The target was a response regulatory domain-containing protein from Pseudomonadota: MDKEQPTVVVIDDDLATRESLSRLLRSVGFKVQLWRSVDEFLASGRPNGPACLVLDVRLPGRSGLDYQRELTAAETRIPVIFITGHADIQMSVQAMKGGAIKFLTKPFRDEDLLDAVQLALAQDRAWRGGL

The starting binder was a 113-residue nanobody: QVQLQESGGGLVQPGGSLRLSCAASGTTFSIYGLGWYRQAPGKERELVASINSDGSTLYAESVEGRFTISRDNVKNTLYLQMNSLKPEDTAMYYCRDFMDNSWGQGTQVTVSS

Numbering is sequential along each chain and follows no antibody scheme. All structures and outcomes here were computed, not measured.

The target site joined two helical stretches, Arg23 to Val28 and Asp110 to Arg125, with loop residues Lys3 to Pro6, Gly29, Phe30 and Arg109. The nanobody's CDR2 lay against the first stretch, and CDR1 met target Gln5 and Gly29. CDR3 reached from target Lys3 to the second stretch, while framework residues Tyr37 and Glu44 engaged target Glu111 and Arg109, respectively. Each step modified the current lead, the best design up to that point.

Within the starting binder, the Y32K/S53E change increased predicted affinity. In CDR1, Tyr32 had rested against target Gln5 and Gly29, whereas Lys32 kept only Gln5. Binder position 53 had no stable partner before or after. Elsewhere, binder Asn52 gained packing against target Ser27, and binder Asp100 lost its salt bridge to target Lys3. These mixed changes did not clearly explain the gain, and both substitutions were carried forward with neither earning sole credit.

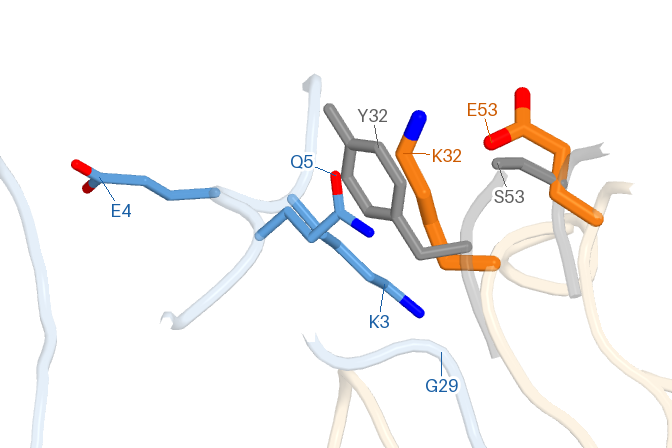
Y32K/S53E is shown with old side chains in gray, new ones in orange, and target Lys3, Glu4, Gln5 and Gly29 in blue. Each close-up shows one of several predicted models, with close polar atoms joined by dashes; the description keeps to bonds found in a majority of the models.

The T57S/D100F variant's modelled affinity was higher than that of the current lead. Neither threonine nor serine at binder position 57 engaged the target, and the new Phe100 in CDR3 only grazed target Asp2 and Lys3. Removing an aspartate that no longer had a partner may have helped, but the substitutions were not tested separately. Both were kept.

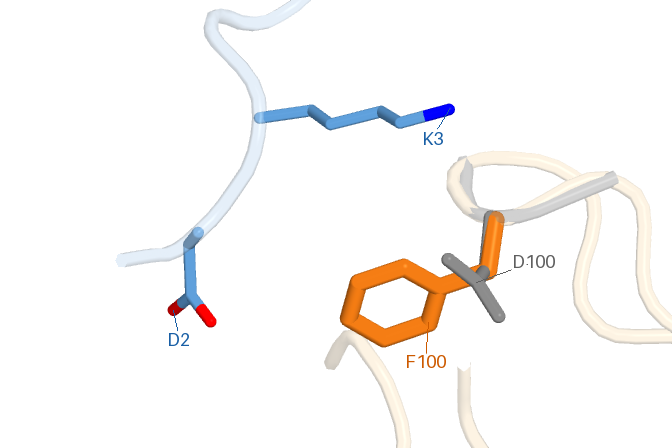
D100F is shown beside target Asp2 and Lys3.

Introduced into the current lead, K32Y/L34M produced a loss in predicted binding. The restored Tyr32 still lay against target Gln5 and added a hydrogen bond to the backbone of target Lys3, while binder position 34 stayed out of contact. However, binder Met99 lost its packing against target Gly29 and Phe30, which may have outweighed the new bond. The pair was dropped.

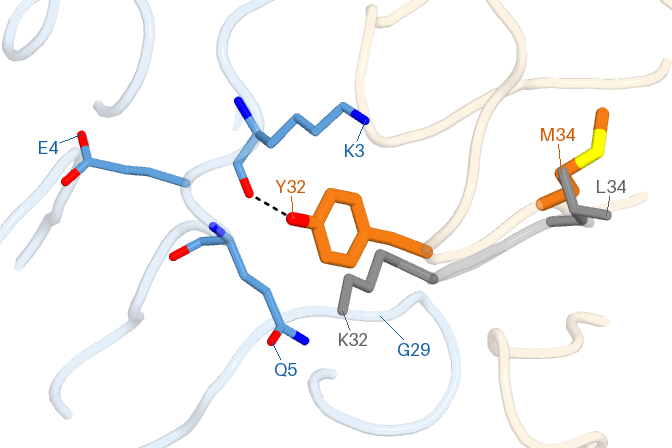
K32Y/L34M is shown with target Lys3, Glu4, Gln5 and Gly29.

Incorporating S56D boosted predicted affinity. Ser56 in CDR2 had made no lasting contact, and Asp56 merely brushed target Ser27. A negative charge might suit the neighborhood of a target helix carrying Arg23 and Arg26, although no salt bridge appeared to support that reading. Asp56 joined the current lead.

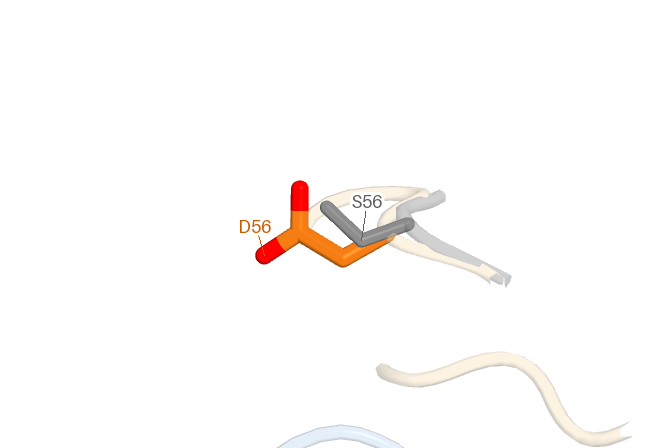
S56D is shown with no target residue near enough to be drawn.

The S50Y/R96K change sharply decreased the binder's computed affinity. Binder Ser50 had sat against target Ser27 and hydrogen-bonded to it, and binder Arg96, paired with target Glu111 at the start, had by now formed a salt bridge with target Asp115. The variant could not be placed reliably on the target. Tyrosine may have been too bulky for the serine's space, and lysine lacks arginine's reach and broad hydrogen-bonding group. Either could have been responsible, and neither was kept.

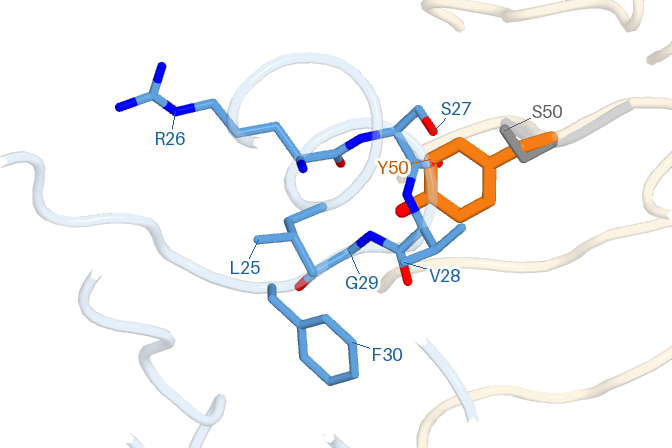
S50Y is shown laid onto the earlier design's pose, with target residues Leu25 through Phe30.

Compared with the current lead, the F98I variant had much lower predicted affinity. Phe98 in CDR3 had packed against target Val28 and Leu114, linking the two helical stretches. Ile98 preserved the bond from its backbone to target Gln118 and still met Val28, but exchanged Leu114 for Phe30. Binder Leu58 also lost contact with target Arg23. The shorter, branched side chain apparently could not span the same gap despite being hydrophobic, so Phe98 stayed.

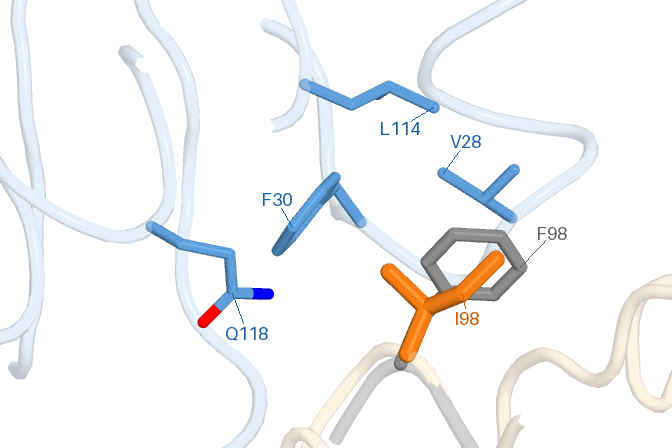
F98I is shown among target Val28, Phe30, Leu114 and Gln118.

Placed in the current lead, F98A/F100D produced a large loss in modelled binding. Like isoleucine, Ala98 touched target Val28 and Phe30 and kept its backbone bond, but missed target Leu114. Binder Phe100 had by then no steady partner; Asp100 made a backbone hydrogen bond to target Gln118, while binder Asn101 lost its packing there. Given the previous step, losing the ring at position 98 was a likely contributor. Both substitutions were discarded.

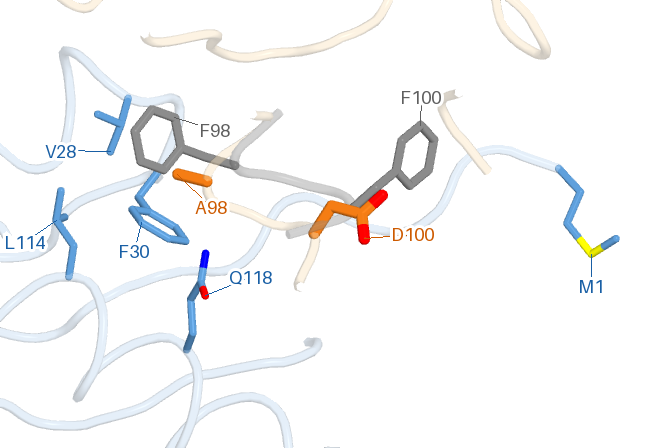
F98A/F100D is shown with target Met1, Val28, Phe30, Leu114 and Gln118.

Incorporating M99F raised the expected affinity. Binder Met99 had lain against target Gly29 and Phe30, whereas Phe99 settled against target Lys3 and Pro6. Binder Lys32 also gained contact with target Gly29. An aromatic face can pack well against a proline ring and the hydrocarbon part of a lysine, which plausibly explained the gain. Phe99 was carried forward.

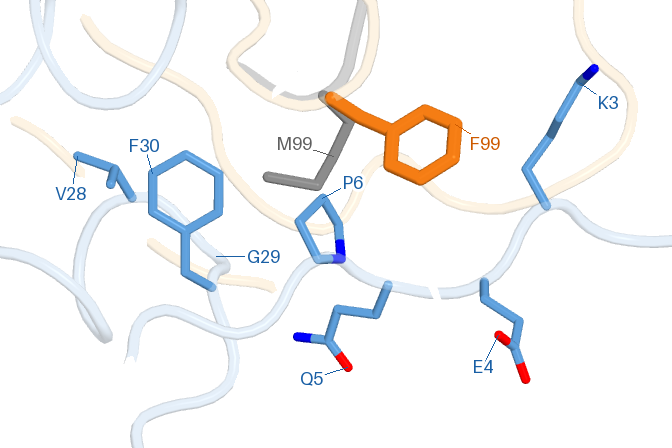
M99F is shown with target residues Lys3 through Pro6 and Val28 through Phe30.

Within the binder, the F99L change decreased predicted affinity. Leu99 held on to target Lys3 but lost Pro6, and new packing between binder Phe100 and target Lys3 evidently did not compensate. This suggested that a broad ring fitted the loop better than an aliphatic side chain did. The current lead was unchanged.

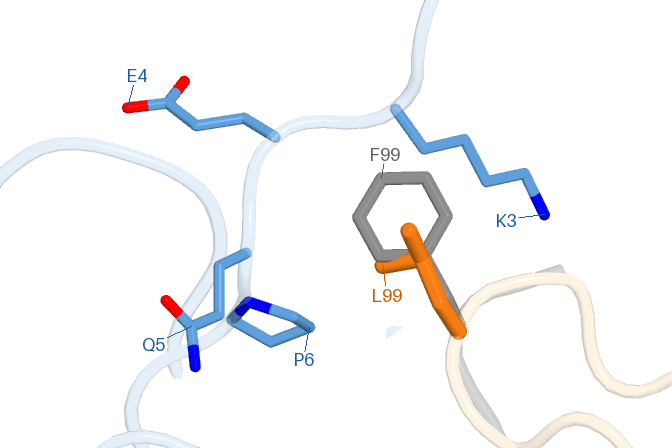
F99L is shown beside target Lys3, Glu4, Gln5 and Pro6.

The N101T variant's computed affinity was far below the current lead's. Both Asn101 and Thr101 in CDR3 packed against target Gln118, so the contacts did not explain the drop. Threonine branches close to the backbone and might have strained the loop, but that remained conjecture. Asn101 was retained.

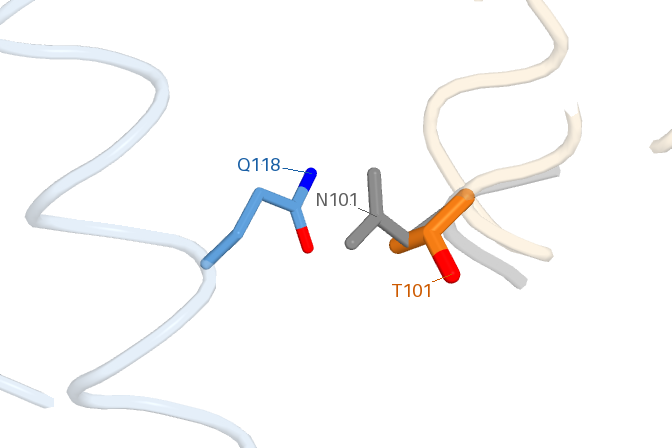
N101T is shown next to target Gln118.

Introduced together, G33P/F98L produced a steep loss in predicted binding. Binder Gly33 had lightly touched target Val28 and Gly29, and binder Phe98 had bridged target Val28 and Leu114; the variant gave no trustworthy binding arrangement. Proline could have distorted CDR1, and leucine removed a ring that had already appeared important. Their effects could not be separated, and both were set aside.

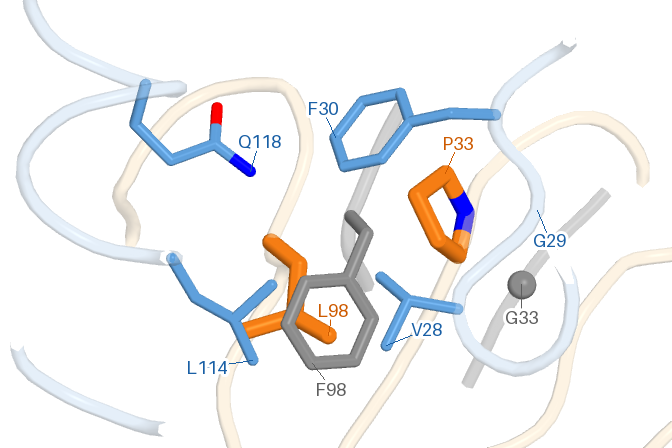
G33P/F98L is shown with target Val28, Gly29, Phe30, Leu114 and Gln118.

Incorporating S50D/F99L greatly reduced modelled affinity. Asp50 preserved the serine's contacts with target Ser27 and added Val28, while Leu99 kept target Pro6 but lost Lys3. The backbone-to-backbone hydrogen bond between binder Ile51 and target Ser27 disappeared, as did packing between binder Glu44 and target Arg109. Because F99L alone had cost less in the same lead, Asp50 probably added to the damage, perhaps by forcing a charge into a tight space. Neither substitution was adopted.

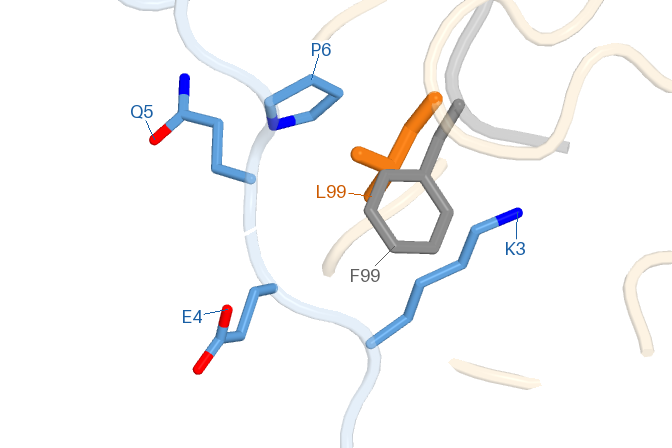
The F99L substitution of this pair is shown with target Lys3, Glu4, Gln5 and Pro6.

The R96G change sharply decreased the binder's predicted affinity. Glycine removed the side chain that had formed the salt bridge to target Asp115, and the model no longer settled on a reliable complex. Loss of that charge pair was the simplest explanation, although extra flexibility at the base of CDR3 could also have mattered. Arg96 stayed.

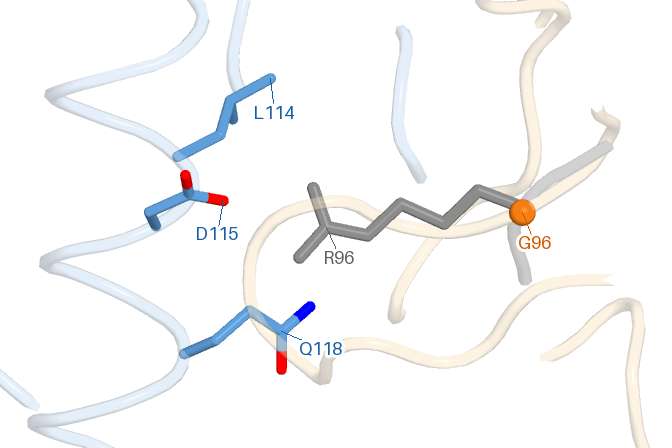
R96G is shown laid onto the earlier design's pose, with target Leu114, Asp115 and Gln118.

The F98E variant's expected affinity was much lower than the current lead's. No dependable bound structure emerged, so its contacts were unknown. In the earlier arrangement, glutamate would have put a carboxylate where the ring had met target Val28 and Leu114, probably a poor exchange on such a nonpolar patch. It was not kept.

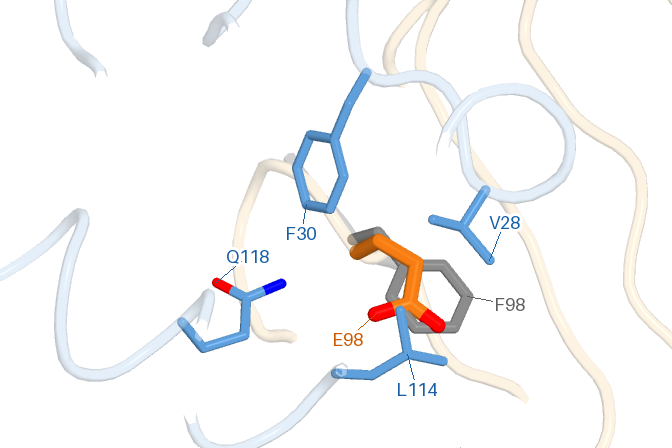
F98E is shown laid onto the earlier design's pose, with target Val28, Phe30, Leu114 and Gln118.

Introduced into the current lead, K32I produced a large loss in computed binding. Ile32 touched target Gln5 and Gly29 just as lysine had, while binder Leu47 in the framework lost packing against target Glu111. The local contacts offered no explanation, though a flexible, charged side chain may have suited this polar edge better than a branched hydrophobic one. Lys32 remained.

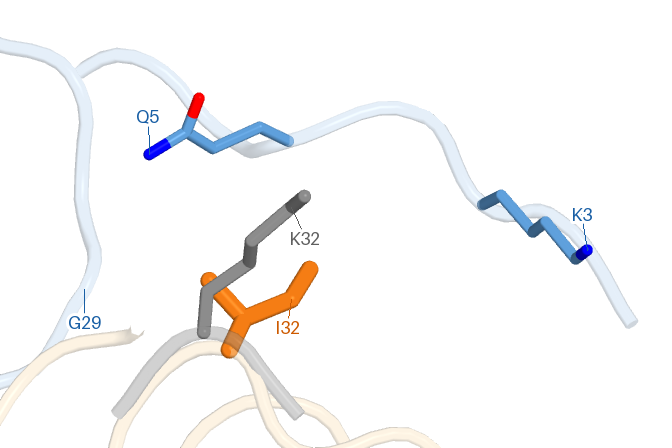
K32I is shown with target Lys3, Gln5 and Gly29.

The best design overall carried Y32K/S53E/S56D/T57S/M99F/D100F, had a confidently modelled interface, and was predicted to bind far better than the start: QVQLQESGGGLVQPGGSLRLSCAASGTTFSIKGLGWYRQAPGKERELVASINEDGDSLYAESVEGRFTISRDNVKNTLYLQMNSLKPEDTAMYYCRDFFFNSWGQGTQVTVSS

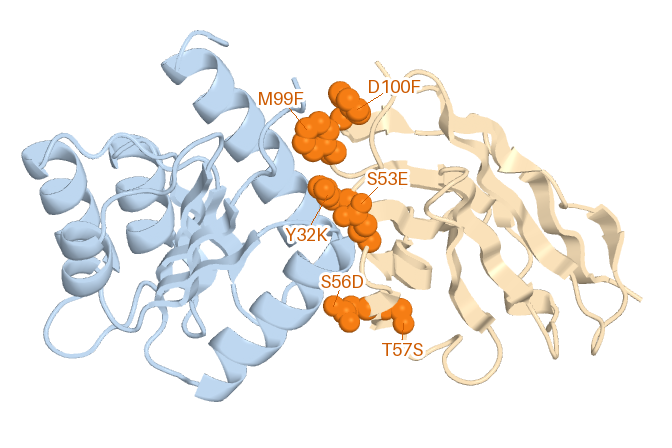
The whole final complex is shown with the target in pale blue, the binder in pale orange, and side chains that differ from the start as orange spheres.

The predictions favored a binder anchored through CDR3, with Arg96 paired to target Asp115, Phe98 spanning target Val28 and Leu114, Phe99 against target Lys3 and Pro6, and Asn101 beside target Gln118. In CDR2 they favored a small, neutral Ser50, with the backbones of Ile51 and Asn52 bonded to target Ser27. Binder Leu58 against target Arg23 and Leu24, and the framework contacts with target Arg109 and Glu111, completed the interface but were never varied. At the edges, the predictions preferred lysine at binder position 32 and aspartate at 56.

They argued against smaller or charged replacements for binder Phe98, leucine at 99, removal of the arginine at 96, and bulky or acidic residues at 50, although the evidence for position 50 came only from paired substitutions. They also disfavored isoleucine at binder position 32 and threonine at 101, even though both kept the local contacts.